# Fitting a helical minibinder to a C40 family peptidase

This site posed a problem of mixed chemistry: aliphatic and aromatic side chains lay among charged groups and exposed backbone. Covering nonpolar surface releases ordered water, but burying a polar group without a partner costs energy. The target was a C40 family peptidase from Acidobacteriota, possibly a single domain of it, and the minibinder had 70 residues. Nothing was measured at the bench: the structures were predicted, and every effect was judged from the computed interface.

Target: MIELYKRFLGLPYTWGGTSSFGYDCSGFTQMLVRRGGVQMPRDAQPQADWEGQQKVEKSGLQSGDLLYFGASAKKITHTGFYIGNGEFIHSTTSDMPVIQISRLDDEKWTKLLVGCRRWKR

Starting binder: SPDDDEKEEMLEILLDILKILEKQMRMFMKEAEKAKKKKGGKKGPKPEKLPRRLRKTYNRIRRIMRRIFQ

Predicted starting complex, target first:
Amino acid sequence: MIELYKRFLGLPYTWGGTSSFGYDCSGFTQMLVRRGGVQMPRDAQPQADWEGQQKVEKSGLQSGDLLYFGASAKKITHTGFYIGNGEFIHSTTSDMPVIQISRLDDEKWTKLLVGCRRWKR
Amino acid sequence: SPDDDEKEEMLEILLDILKILEKQMRMFMKEAEKAKKKKGGKKGPKPEKLPRRLRKTYNRIRRIMRRIFQ
Repeated sequence: MIELYKRFLGLPYTWGGTSSFGYDCSGFTQMLVRRGGVQMPRDAQPQADWEGQQKVEKSGLQSGDLLYFGASAKKITHTGFYIGNGEFIHSTTSDMPVIQISRLDDEKWTKLLVGCRRWKR
Repeated sequence: SPDDDEKEEMLEILLDILKILEKQMRMFMKEAEKAKKKKGGKKGPKPEKLPRRLRKTYNRIRRIMRRIFQ
């Protein structure tokens, strides 16, 4: 446990290109939780509707929970990975998927948040 | 202990994200070099801003990882 932690802190950052690598928003969340042994549906709406995730309230969010955004709970268009302290990591679904960190209290995201889910057992 | 297992899982997830960010930064550096070589390709993305934003995200994730183990 501690030895694995020490290895992660020593991981070097490098420049230089190999194959490009990108995910849309729900492919990104699917890939992340697969590390924890969970196989979620591919698309954001099915992920949010999936019985394998527990519904949680925004006030009870924990790091690792998933956020679902859209016009309503039935029209989900985006998802992200909550990392605590009002922040989440997500891959945009625009023409150039880019990993970024956003704040949940930014008005854009506050207005669109329609679901919070917990995939951890 | 259960707390150590949860910390390890989060670190592995964050490490996967760092690997993706590194690949994205490499890809955008390649795209920036291509844009420099194209004649008249002036309406493309702003290549300097994207690698800089990705680097900030990368450094932020590393800082979060350090906090988990403080």

Each mutant was built from, and compared with, the working design, meaning the best one up to that point. Swaps always refer to binder residues.

## Helix 1 and the connecting loop

The pair E12K and R55M came out behind in the prediction. Binder E12 had rested against target R35, while R55, in helix 2, had no lasting partner. The mutant could not be placed reliably. Lysine beside arginine may have been repulsive, but neither swap was tested alone.

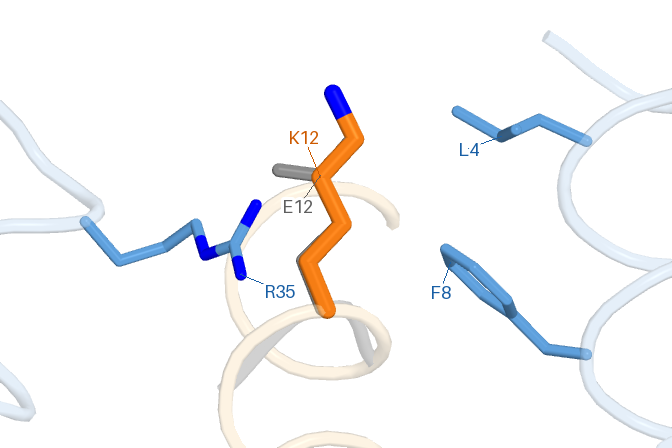
E12K is overlaid on the earlier pose near target L4, F8 and R35, with the old side chain gray, the new one orange and target residues blue. Each close-up shows one of several predicted models, with close polar atoms joined by dashes; the description keeps to bonds found in a majority of the models.

G40E left the prediction essentially unchanged. The binder settled differently, but neither glycine nor glutamate at this loop position engaged the target.

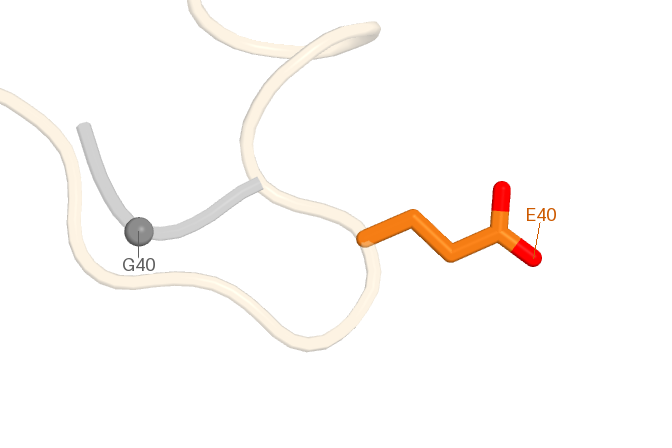
G40E is shown on the new pose, with no target residue close enough to draw.

Q24L was strongly disfavored by the calculation. The glutamine, in helix 1, had hydrogen-bonded to the backbone of target P97. Leucine's side chain cannot make that bond, which may have contributed, although the mutant's placement was too uncertain to tell.

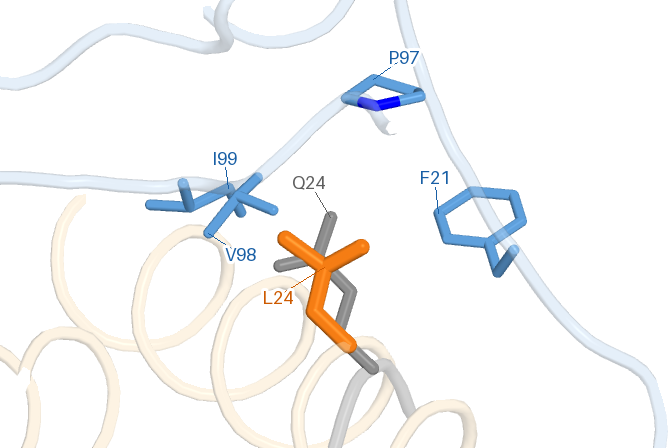
Q24L is overlaid on the earlier pose beside target F21, P97, V98 and I99.

Together, E9A and I13V were expected to hurt. In helix 1, E9 had only grazed target G36, W119 and K120, whereas I13 had nestled among target L32, R35, F81 and W119. No dependable pose emerged. Shorter side chains may have left this patch underfilled, but the blame could not be divided.

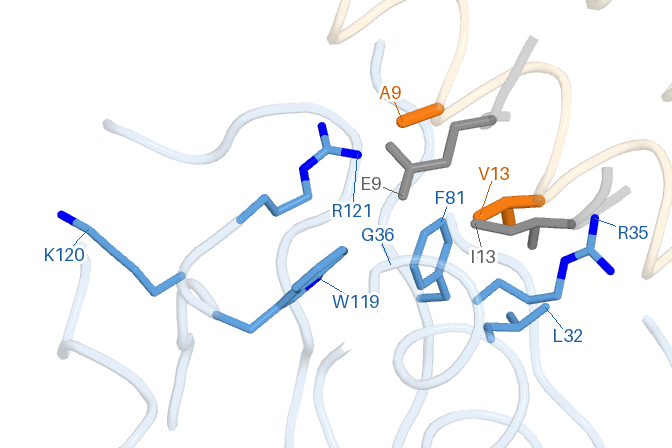
I13V and E9A are shown with target L32, R35, G36, F81 and W119.

The calculation was indifferent to K43L. Both side chains at this loop position stayed clear of the target, though the binder moved and its M27 met target F21.

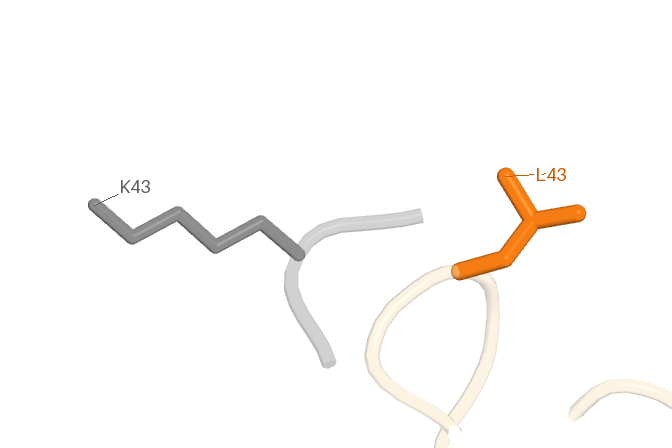
K43L is shown on the new pose, with no target residue in drawing range.

## Helix 1 around the target's R35 and W119

E8Q with I13F came out level. Binder position 8 made no sustained contact either way, and phenylalanine kept the isoleucine's partners, target L32, R35, F81 and W119. The patch apparently had room for a ring, though extra contacts in the adjusted pose brought no net gain.

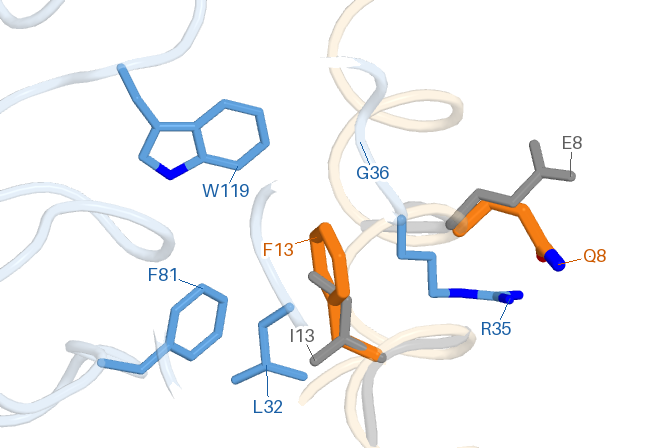
I13F, made with E8Q, is shown among target L32, R35, G36, F81 and W119.

L11M made no appreciable difference to the prediction. The binder repositioned, but this helix 1 site held no target residue with either hydrophobic side chain. The starting sequence remained the working design.

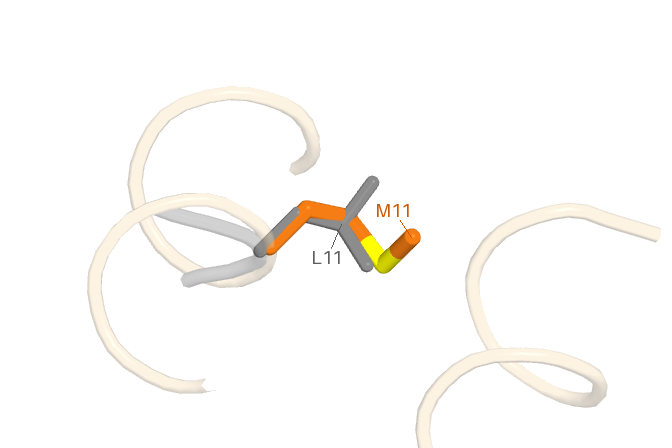
L11M is shown on the new pose, with no target residue near enough to appear.

E9M was favored by the calculation. Where glutamate had only brushed the surface, methionine lay against target G36, W119 and R121. A flexible, nonpolar chain probably suited the tryptophan ring better than a carboxylate did. As the binder resettled, its E6 also formed a salt bridge with target R121. M9 joined the working design.

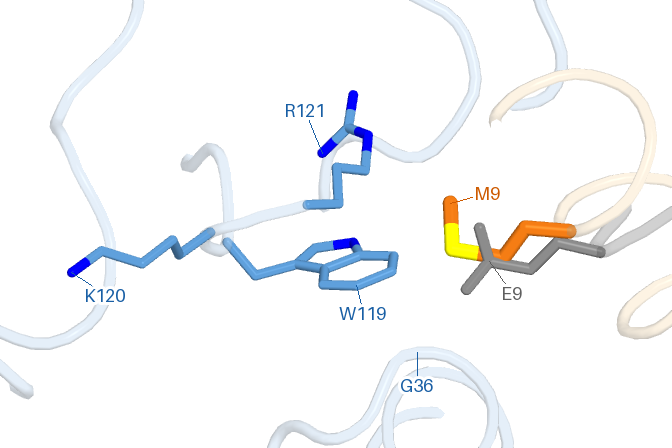
E9M is shown beside target G36, W119, K120 and R121.

Combining D16F and E31V, both in helix 1, was expected to help. Binder D16 had formed a salt bridge with target R35; phenylalanine instead covered target M31, L32 and R35. Binder position 31 had no regular partner before or after. The added nonpolar burial plausibly outweighed the lost ion pair, but the credit belonged to the two swaps jointly. Both were kept, even though the new pose cost binder I17 its contact with target I99, and binder Q24 a hydrogen bond to that residue's backbone.

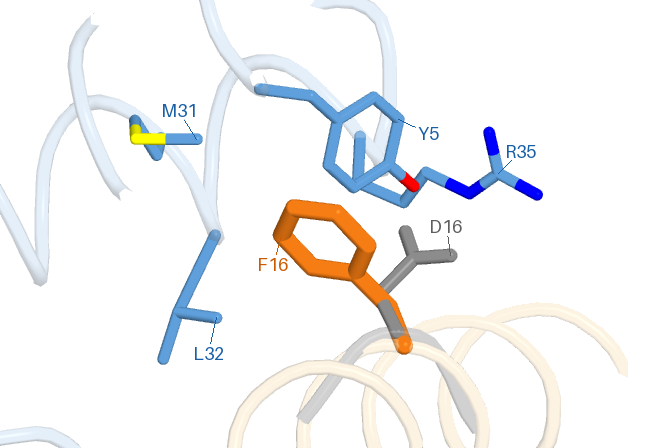
D16F is shown on the new pose with target Y5, M31, L32 and R35.

## The middle of helix 1

Q24R came out behind the updated working design. Glutamine had been leaning on target I99. Arginine touched target F21 and I99 and hydrogen-bonded to the backbone of target S20 and P97, while binder I20 lost its hold on target I99. Since both leucine and arginine fared poorly, glutamine's combination of modest size and neutral polarity may have mattered more than hydrogen bonding alone.

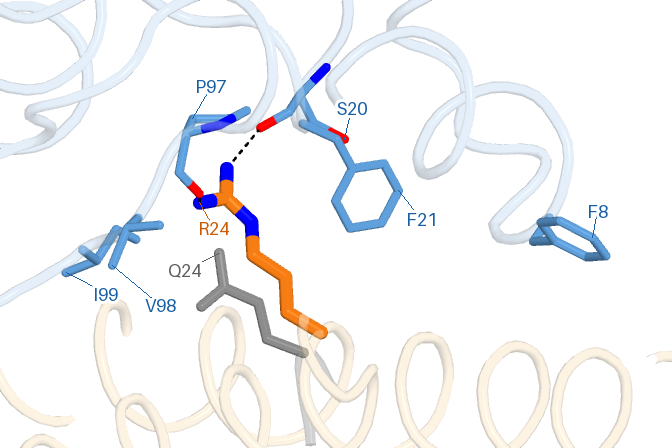
Q24R is shown near target S20, F21, P97 and I99.

The calculation disfavored F16W. The larger ring kept target M31 and R35 and reached target F8, but gave up target L32. Binder I17 also replaced Q24 against target I99. The indole may have been too bulky to sit where phenylalanine had.

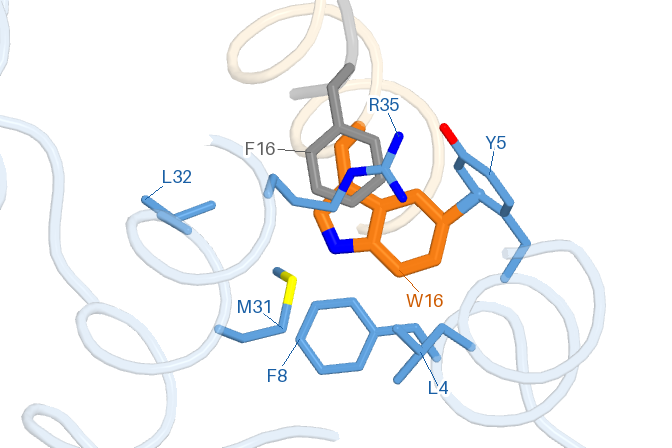
F16W is shown with target F8, M31, L32 and R35.

M27F was predicted to be neutral. Methionine had touched target L11 and F21; in a rearranged pose, phenylalanine met target M96 instead. One nonpolar contact area seemed to substitute for another, and M27 stayed.

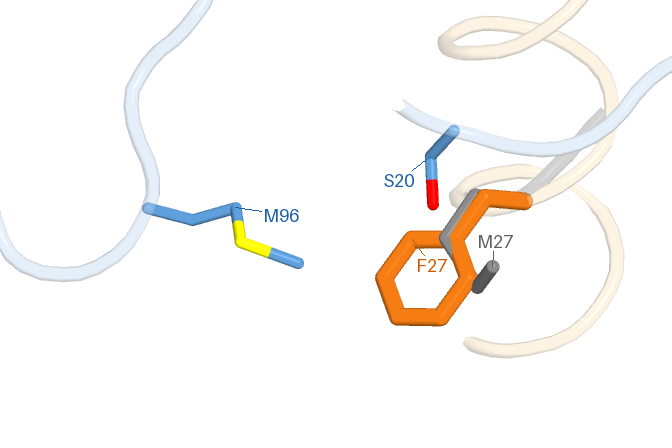
M27F is shown on the new pose near target S20 and M96.

With F16L and K23E, the prediction held steady. Leucine retained target L32 and R35 but no longer reached target M31, and E23 hydrogen-bonded to target S19, whereas lysine had been unpaired. Both side chains that fared well at binder position 16 touched target L32, suggesting that this contact counted, though E23 could have masked a loss. Neither swap was adopted.

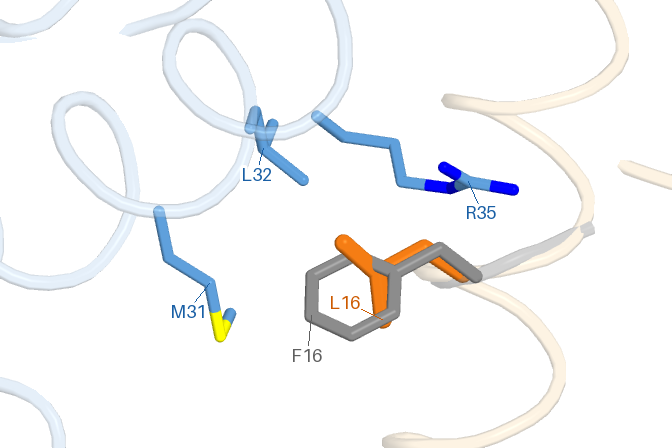
F16L is shown on the new pose beside target M31, L32 and R35.

## Both helices over the target's strands

M10R was expected to hurt. Methionine, in helix 1, had spanned target S63, G64 and F81, but arginine kept only S63. Its charged tip was probably a poor replacement for a nonpolar group against the phenyl ring.

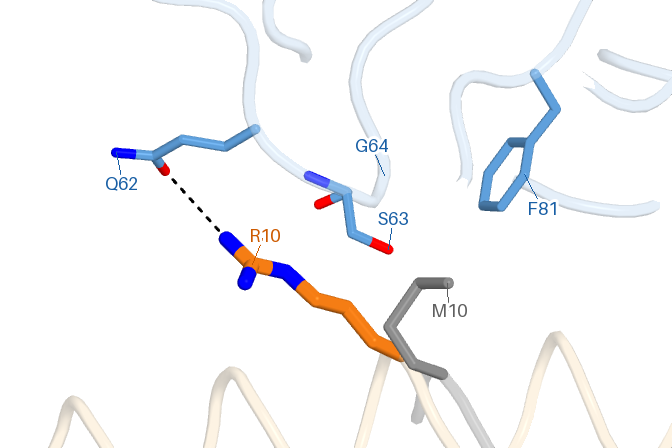
M10R is shown with target Q62, S63, G64 and F81.

L14Y came out ahead in the prediction. From helix 1, leucine had scarcely reached target I83, while tyrosine sat firmly against it. The longer aromatic side chain likely closed a gap, and binder Q24 regained its hydrogen bond to the backbone of target I99. Y14 was carried forward.

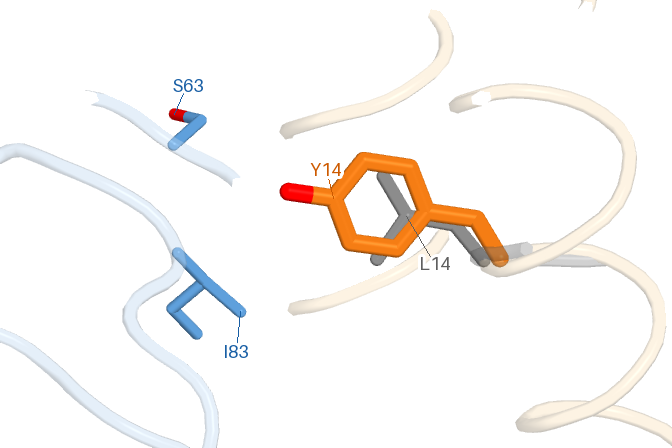
L14Y is shown beside target S63 and I83.

I61R, in helix 2, fell far behind in the calculation. Isoleucine had rested on target I89, whereas arginine lay against target I83 and the binder shifted. Despite some new contacts, binder M10 lost target F81, binder I13 lost target L32, and binder I64 lost target I83. Forcing a charge among nonpolar residues seemed to disturb both helices.

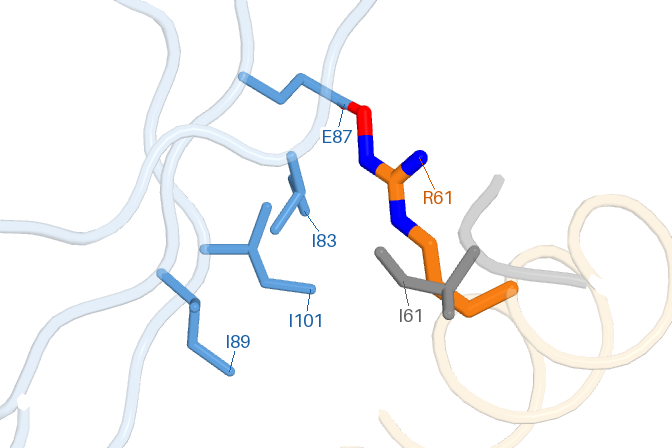
I61R is shown among target I83, E87, I89 and I101.

I13L together with L50W was disfavored by the calculation. In an altered pose, L13 kept target R35, F81 and W119 but missed target L32. In helix 2, W50 let go of target M96, which L50 had touched. Either loss could have been responsible, and both swaps were discarded.

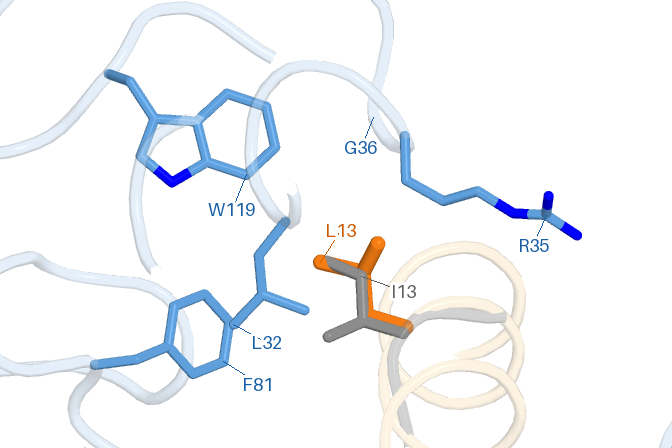
I13L is shown on the new pose with target L32, R35, F81 and W119.

## The interface as a whole

The best design carried E9M, L14Y, D16F and E31V. It came out far ahead of the start, with a confidently predicted interface. In that model, binder V31 also touched target Y5.

Final binder: SPDDDEKEMMLEIYLFILKILEKQMRMFMKVAEKAKKKKGGKKGPKPEKLPRRLRKTYNRIRRIMRRIFQ

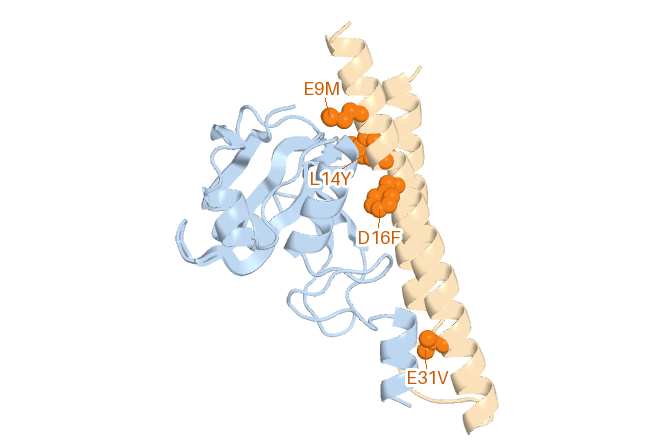
The final complex is shown with the target pale blue, the binder pale orange and the changed side chains as orange spheres.

The predictions favored a broad nonpolar face on helix 1: methionine at 9 against target W119, methionine at 10 against target F81, and tyrosine at 14 against target I83. Position 13 accepted isoleucine or phenylalanine, and position 16 phenylalanine or leucine, all reaching target L32, although the alternatives were tried only in pairs. Helix 2 was best served by keeping I61 on target I89. Binder I17, I20, L21, L54 and I64 extended the nonpolar surface but were never varied.

Polar contacts completed the favored model. Binder Q24 bonded to the backbone of target P97 and I99, and binder E6, E12 and R60 paired with target R121, R35 and E87, respectively.

The calculations argued against arginine at binder positions 10, 24 and especially 61, leucine at 24, and tryptophan at 16. Paired swaps also cast doubt on lysine at 12, valine or leucine at 13, and tryptophan at 50. Swaps at positions clear of the target, such as 11, 40 and 43, offered no predicted gain on their own.